A minibinder against a thioesterase domain-containing protein

The surface that the binder covered combined a short helix, the loop after it and neighboring strands of a thioesterase domain-containing protein from Actinomycetota. Hydrophobic side chains lay there among acidic and basic ones. All structures and effects on binding described here were computed, so they are presumably reasonable guesses, not measurements.

Target sequence: MRADDFPPISDELLQTWSRFPSWDQDTNMALHMGFIVEDIRAGYARLRMPISPNIMQPAGLIHGGAIASLIDTAVVPALGGVGVEPTRMVTISMNINYMGAISDEDAMCEGWITRQGRSIIFCSAEVTGAQSGKVCATGTLVYKV

Starting binder, 66 residues: MLSLSEIREMLKDPKERAKALELLKEALEASKNGGMSPSQKSKAEAAINVLERDDQMVPIAVNILQ

A model of the two together, with the target as the first chain:
Amino acid sequence: MRADDFPPISDELLQTWSRFPSWDQDTNMALHMGFIVEDIRAGYARLRMPISPNIMQPAGLIHGGAIASLIDTAVVPALGGVGVEPTRMVTISMNINYMGAISDEDAMCEGWITRQGRSIIFCSAEVTGAQSGKVCATGTLVYKV
Amino acid sequence: MLSLSEIREMLKDPKERAKALELLKEALEASKNGGMSPSQKSKAEAAINVLERDDQMVPIAVNILQ
């Protein structure tokens, strides 16, 4: 399990990051998409994106833009787990390879830090079907912090 | 049948966690005949996954069922 490669999140940071994604806001992108956090470690996170009509493209597959939103969001609590403040996080770049489709199950995304510099952090992500485990997409990301 | 909100409250007591997990699984199984929205089903599945994996993550499960 990829999560096992990462140290546990501290109890203090977990108390803070268990409020993700709402942060006591009425709405934000993650709330609008319905993203659900399933795991947070120091430098790793796993999120679920519930399947719904609002994220489907016309041919009946989850839209690539929804997958991209999930990827960008999944690395946020991974950064939080190493102590990066959420207000400092800025996406610089994302590169995504779409290699499979999801049509009838929730999507799962793992996001993790591959290299942590002082102001630049490199991450990877992998999207799978929540039931099938089939790989749908992979991503590489650069964040300014 | 207990609501997800009632199960969420049970998770706050360590003595009730195992029973809360069983009730979540029962609620999800029963939902095959209706009674849960798709959103509620995804939340129940996520909470079960969290609770089966790591005791540290109980606060995450409580937040899911909020």

The binder's third helix lay against the target's Glu38, Arg48, Pro50 and Asp106, and its fourth against the target's Asp11, Leu14, Ser18, Ile36 and Val37. Each candidate carried mutations in the binder and was compared with the baseline, the best design up to that point.

The first candidate, Q56E, likely disfavored complex formation. In the fourth helix, Gln56 had hydrogen-bonded to the target's Asp11 and Ile9 backbone and rested on its Leu14. Glutamate lost these contacts and set one negative charge beside another, a plausible cause of the decline.

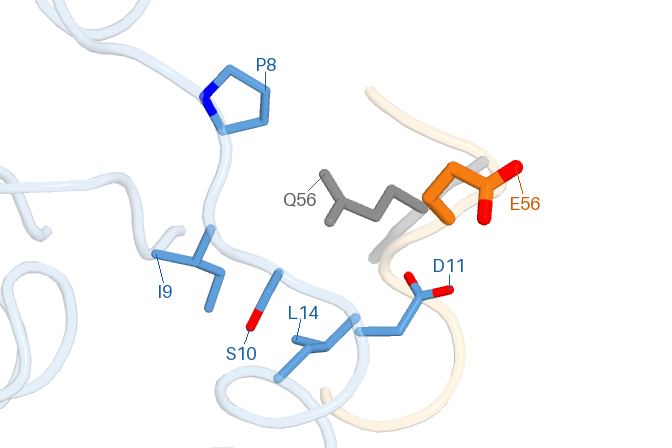
Q56E near the target's Ile9, Asp11 and Leu14, with the old side chain gray, the new one orange and target residues blue. The close-ups each come from a single predicted structure, whose polar contacts are dashed; a bond that most other predictions lack is treated as absent in the text.

S42K was likely detrimental to binding relative to the baseline. In the third helix, Ser42 had touched the target's Pro50 and hydrogen-bonded to its Asp106. Lysine formed a salt bridge with Asp106, but the Pro50 contact went, as did the bonds from binder Glu45 and Asn49 to target Arg48 and Glu38. One new ion pair apparently could not repay those losses.

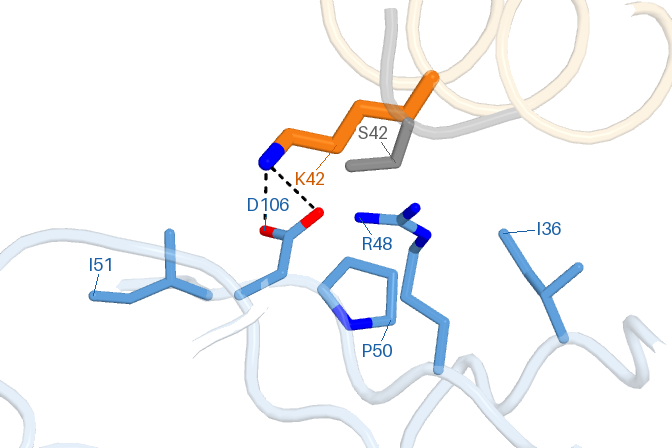
S42K near the target's Arg48, Pro50 and Asp106.

For the M57L variant, predicted affinity improved, and it became the baseline. Met57 had leaned on the target's Leu14, whereas leucine lay against its Asp39. Binder residues 46, 49 and 53 also gained contacts with the target's strand, suggesting that the shorter, branched side chain let the third helix settle closer.

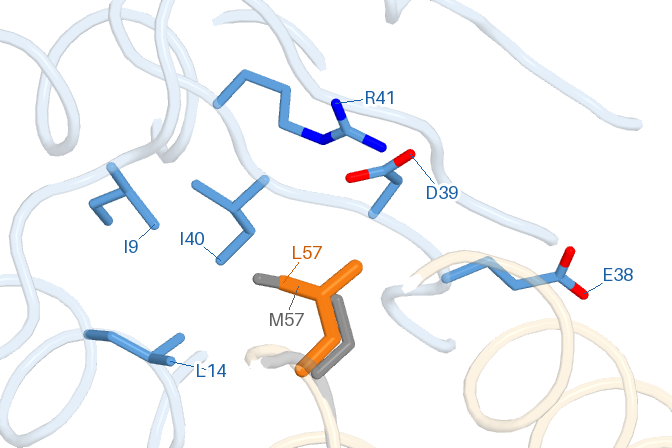
M57L near the target's Leu14 and Asp39.

Carrying L57Y, the binder was predicted to bind less well than the baseline. Tyrosine kept the Asp39 contact, reached the target's Leu14 and hydrogen-bonded to its Asp39, Arg41 and Ile40 backbone, while binder Pro59 left Leu14. These mostly favorable-looking changes did not explain the result.

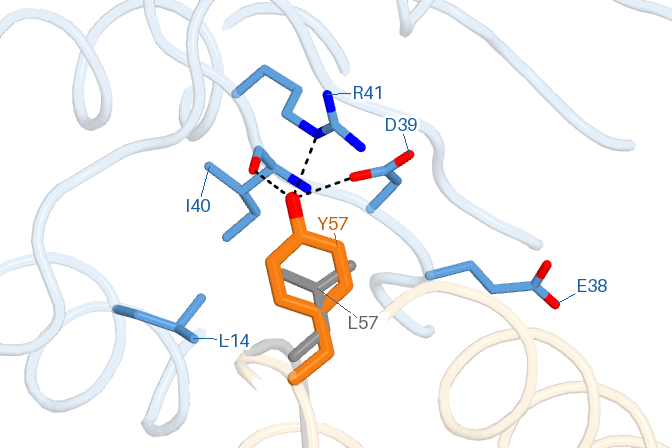
L57Y near the target's Leu14, Asp39, Ile40 and Arg41.

Together, M10L, R53K and I60L likely favored complex formation, and all were carried forward. Position 10, in the first helix, had no lasting target contact either way. Lys53 stayed near the target's Arg46 but lacked arginine's salt bridge to Asp39. Leu60 kept isoleucine's contacts with the target's Leu14, Ser18, Val37 and Ile40 and added Asp39, while binder Leu57 reached Leu14. Packing may have improved, though this candidate isolated no single mutation.

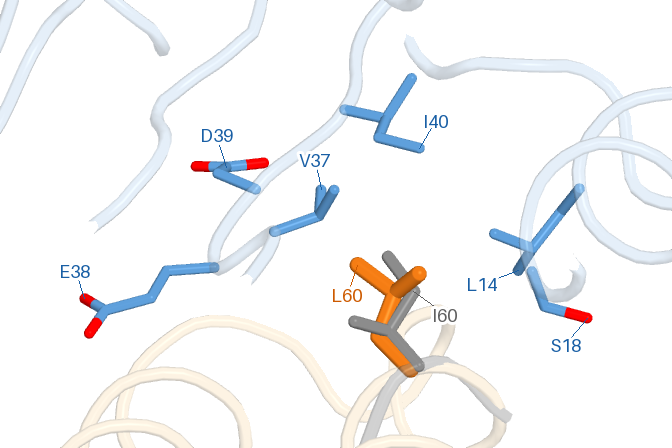
I60L near the target's Leu14, Ser18, Val37 and Ile40.

K43W was likely unfavorable for binding compared with the baseline. Lys43, in the third helix, had only grazed the target's Ile36, and tryptophan packed against it. The added hydrophobic contact left the decline unexplained.

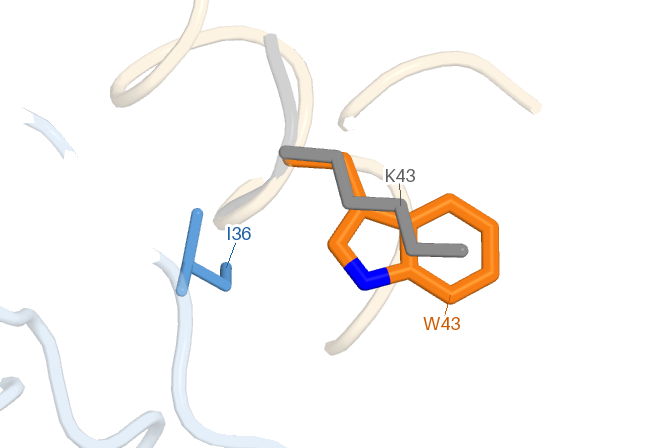
K43W beside the target's Ile36.

With E45R, A46R, L57V and L60F, predicted affinity fell sharply. The model could not place this binder reliably, so its contacts were unknown. Arg45 replaced the acidic partner of the target's Arg48, inviting repulsion, and the other mutations resized three packed side chains. Any of them could have contributed.

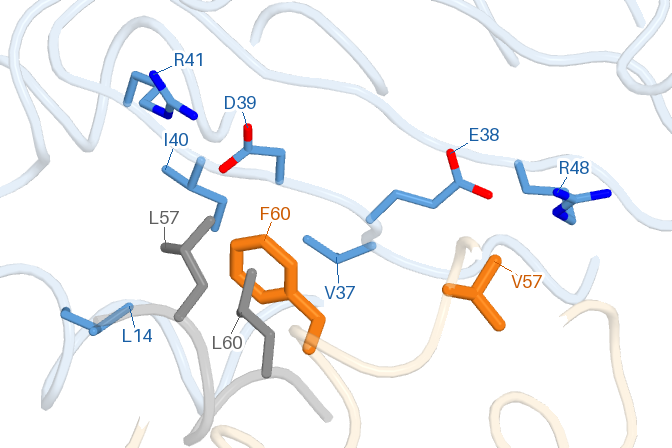
L60F and L57V near the target's Leu14, Val37, Asp39 and Ile40.

Carrying L24Y, K53Q and L60Q, the binder was expected to bind far more weakly, and its position was uncertain. Leu24, in the second helix, had no regular target contact, and Lys53 had lain against the target's Arg46. Putting a polar amide into Leu60's largely hydrophobic site was a plausible, unproven cause.

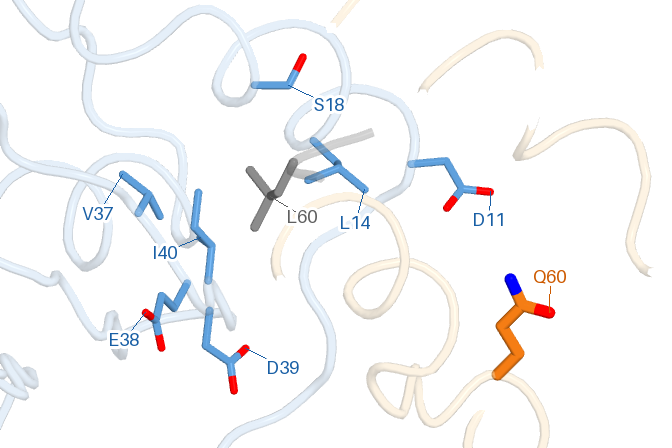
L60Q, overlaid on the earlier design's pose, near the target's Leu14, Val37 and Ile40.

V50I, D54E and L57Q likely disfavored complex formation strongly. Ile50 touched the target's Glu38 as valine had, and loop position 54 stayed out of steady contact. Gln57 added hydrogen bonds to the target's Asp39 and Ile40 backbone, but binder Gln56 lost its hold on Ile9, Asp11 and Leu14. That loss may have outweighed the gains.

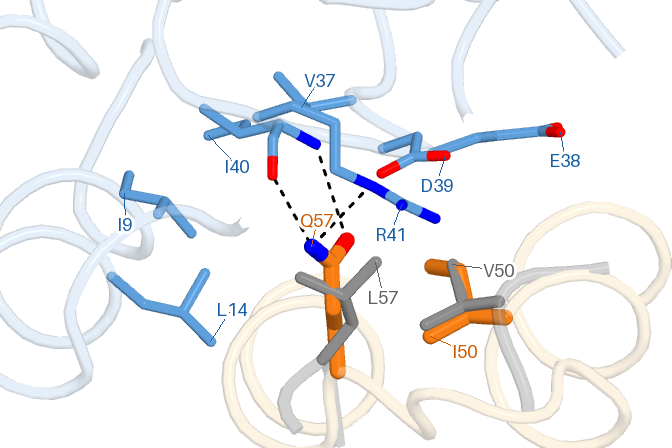
L57Q and V50I near the target's Glu38, Asp39 and Ile40.

The set S42Q, A46F, P59I and L60M was likely very detrimental to binding, and no dependable pose emerged. The binder's small Ser42 and Ala46 had sat against the target's Pro50, Ile36 and Glu38, so larger residues may have crowded them. Pro59 and Leu60 had both touched the target's Leu14, and their replacements could also have mattered.

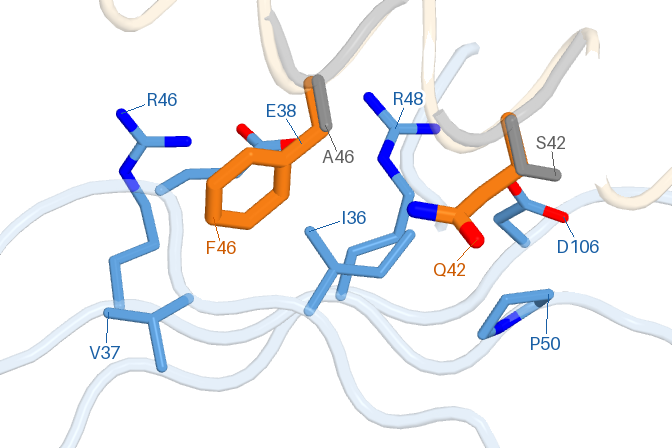
S42Q and A46F, overlaid on the earlier design's pose, near the target's Ile36, Glu38, Pro50 and Asp106.

For the S42A, Q56K and N63Q variant, computed affinity declined steeply. Ala42 kept the target's Pro50 but could not hydrogen-bond to Asp106. Lys56 formed a salt bridge with the target's Asp11 and left Leu14, while Gln63 touched the target's Ser18 without asparagine's bond to its backbone. Again, a new ion pair seemed unable to offset losses elsewhere.

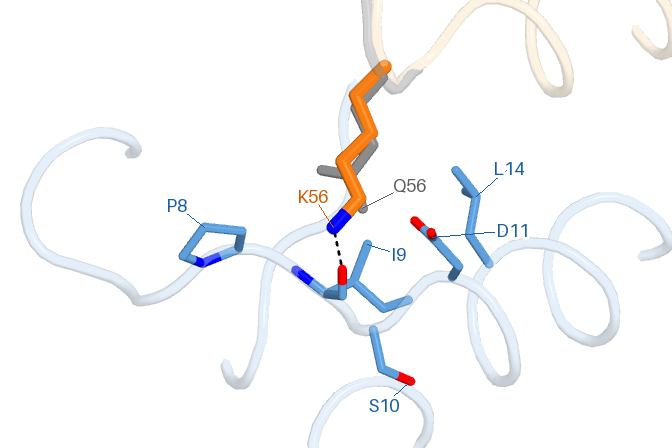
Q56K near the target's Ile9, Asp11 and Leu14.

Carrying E45Q, Q56R, L57R and I64L, the binder was greatly impaired in predicted binding and could not be placed with confidence. Gln45 lacked the charge that had paired with the target's Arg48, and two arginines replaced residues packed on its Leu14. Ile64 had touched the target's Ile36. The individual effects could not be separated.

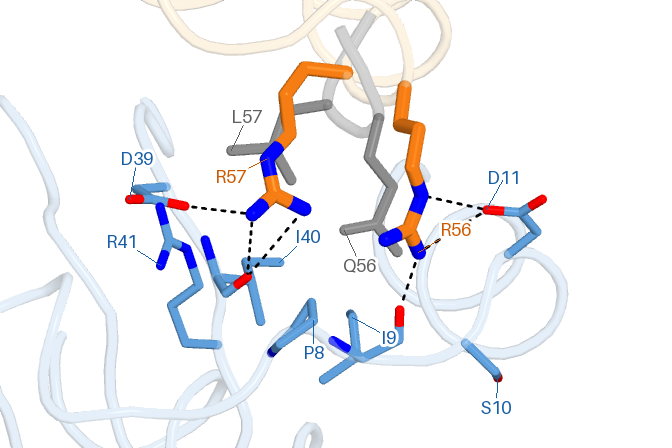
Q56R and L57R near the target's Asp11, Asp39 and Arg41.

S42T, K53I, L57Y and L60K likely hindered complex formation severely, leaving no trustworthy pose. All four positions had contacted the target. Lys60 was a reasonable suspect, because burying a charge near the target's Leu14, Val37 and Ile40 would be costly.

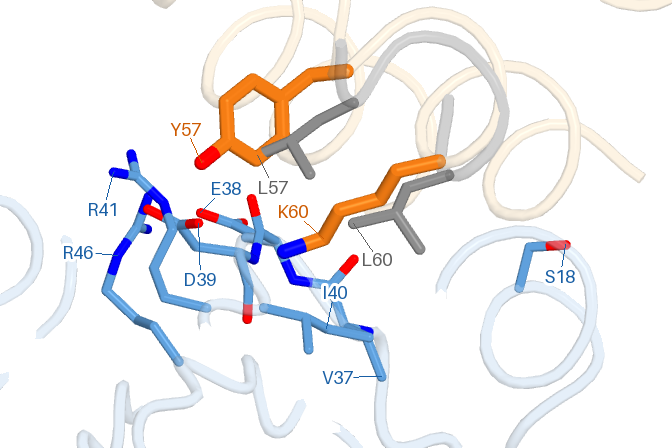
L60K and L57Y, overlaid on the earlier design's pose, near the target's Val37, Asp39, Ile40 and Arg41.

Q56N, L57Y, V62L and N63L were likely highly detrimental to binding, and the pose was again unreliable. Positions 56 and 57 had faced the target's Asp11, Leu14 and Asp39, while Val62 had no consistent partner. Leucine at 63 could not reproduce asparagine's hydrogen bond to the target's Ser18 backbone, which may have mattered.

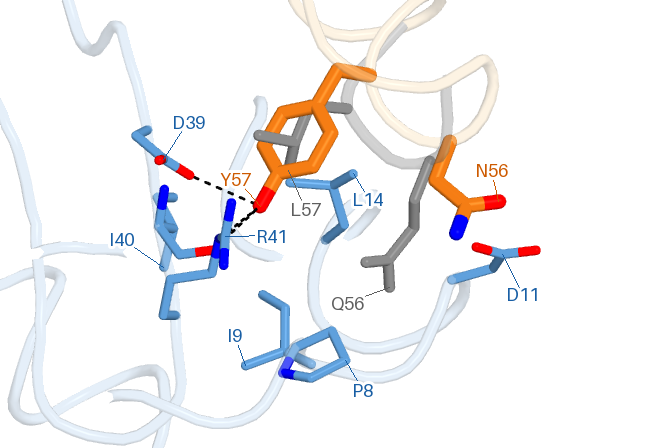
L57Y and Q56N near the target's Asp11, Leu14, Asp39 and Arg41.

For the D54G, Q56N, L57Y and I64A variant, predicted affinity improved, making it the baseline. Asn56 kept only the bond to the target's Asp11. Tyr57 rested on the target's Leu14 and hydrogen-bonded to its Asp39, Arg41 and Ile40 backbone. Gly54 had no steady contact, and Ala64 nearly lost the target's Ile36. Binder Asn63 gained a bond to the target's Phe20 backbone, while Pro59 and Leu60 left Leu14.

L57Y had fared worse alone, and much worse in the previous candidate, which also carried Q56N, so its value apparently depended on its neighbors. Perhaps a flexible loop glycine and a smaller residue 64 let the fourth helix accommodate the ring, but no variant tested this.

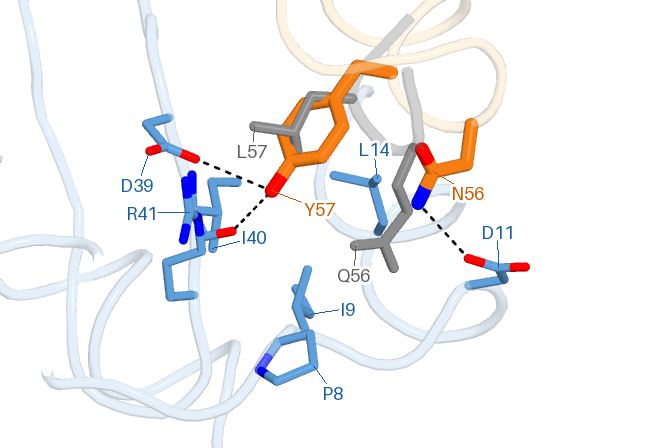
L57Y and Q56N beside the target's Asp11, Leu14, Asp39, Ile40 and Arg41.

Carrying A46R alone, the binder was predicted to bind far less well, with no reliable pose. Alanine had fitted against the target's Ile36 and Glu38. Arginine could in principle pair with Glu38, but probably lacked room. This agreed with the declines of earlier combinations that enlarged this position.

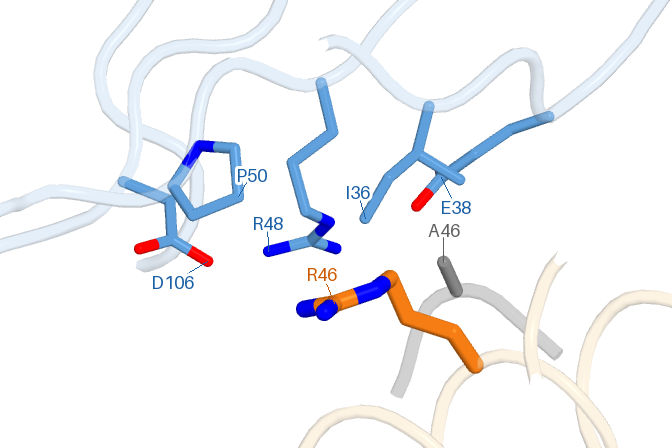
A46R near the target's Ile36, Glu38 and Arg48.

L60I likely disfavored complex formation. Isoleucine kept leucine's contacts with the target's Ser18 and Val37 and added Leu14, but binder Asn63 no longer packed on Ser18. Branching nearer the backbone may have suited this site less well. The result hinted that I60L had contributed to the earlier gain.

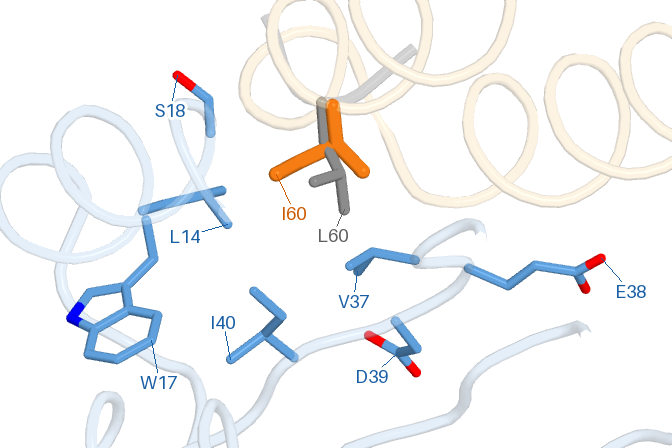
L60I near the target's Leu14, Ser18 and Val37.

E45D, N56H, L60K and N63S were likely much worse for binding than the baseline, and the placement was uncertain. Shorter residues at 45 and 63 may have fallen short of the target's Arg48 and Phe20, histidine replaced the partner of its Asp11, and lysine again brought charge toward its Val37.

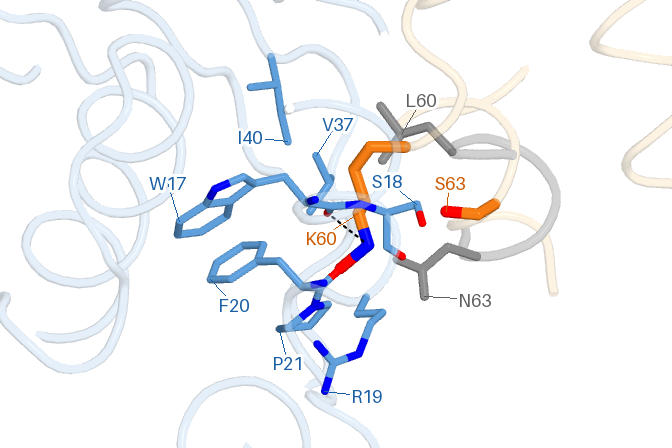
L60K and N63S near the target's Ser18, Phe20 and Val37.

For the E45S, A46G, L60W and N63Q variant, computed affinity dropped greatly. Trp60 spread onto the target's Leu14, Trp17 and Ile40, and Gln63 bonded to its Ser22 and the Ser18 and Phe20 backbones. However, Ser45 lost the salt bridge to the target's Arg48, Gly46 scarcely reached Ile36 and Glu38, and binder Tyr57 lost its bond to Arg41. Extra contact at one end apparently could not compensate for loosening the other.

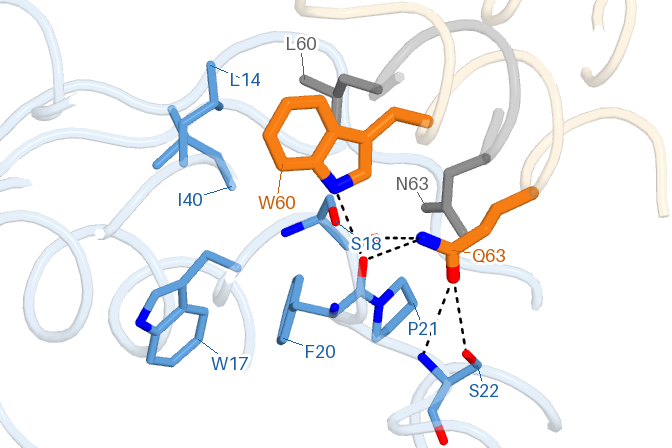
L60W and N63Q near the target's Trp17, Ser18, Phe20 and Ser22.

The best design overall came from the fifteenth candidate. It carried M10L, R53K, D54G, Q56N, M57Y, I60L and I64A, had a confidently modelled interface and was predicted to bind far better than the start.

Final binder: MLSLSEIRELLKDPKERAKALELLKEALEASKNGGMSPSQKSKAEAAINVLEKGDNYVPLAVNALQ

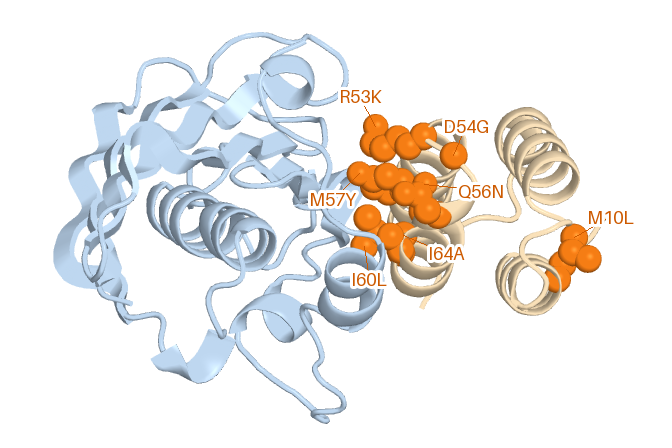
The final complex, with the target pale blue, the binder pale orange and side chains that differ from the start as orange spheres.

The predictions favored a binder holding this surface with both helices. On the third, they favored serine at 42 for the target's Pro50 and Asp106, glutamate at 45 for its Arg48, and a small alanine at 46 against its Ile36 and Glu38. The binder's Asn49 and Val50 also met Glu38, and Lys53 paired with the target's Asp39. On the fourth, they favored neutral amides at 56 and 63 for the target's Asp11 and Phe20 backbone, and leucine at 60 against its Ser18 and Val37. Position 57, facing the target's Leu14 and Asp39, suited leucine, or tyrosine given suitable accompanying mutations.

The predictions argued against bulk at binder positions 43 and 46, lysine at 42 and an acid at 56. Less certainly, since these came only in combinations, they argued against polar or aromatic residues at 60 and against replacing Glu45 or Asn63. New contacts seldom helped when existing ones were lost in exchange.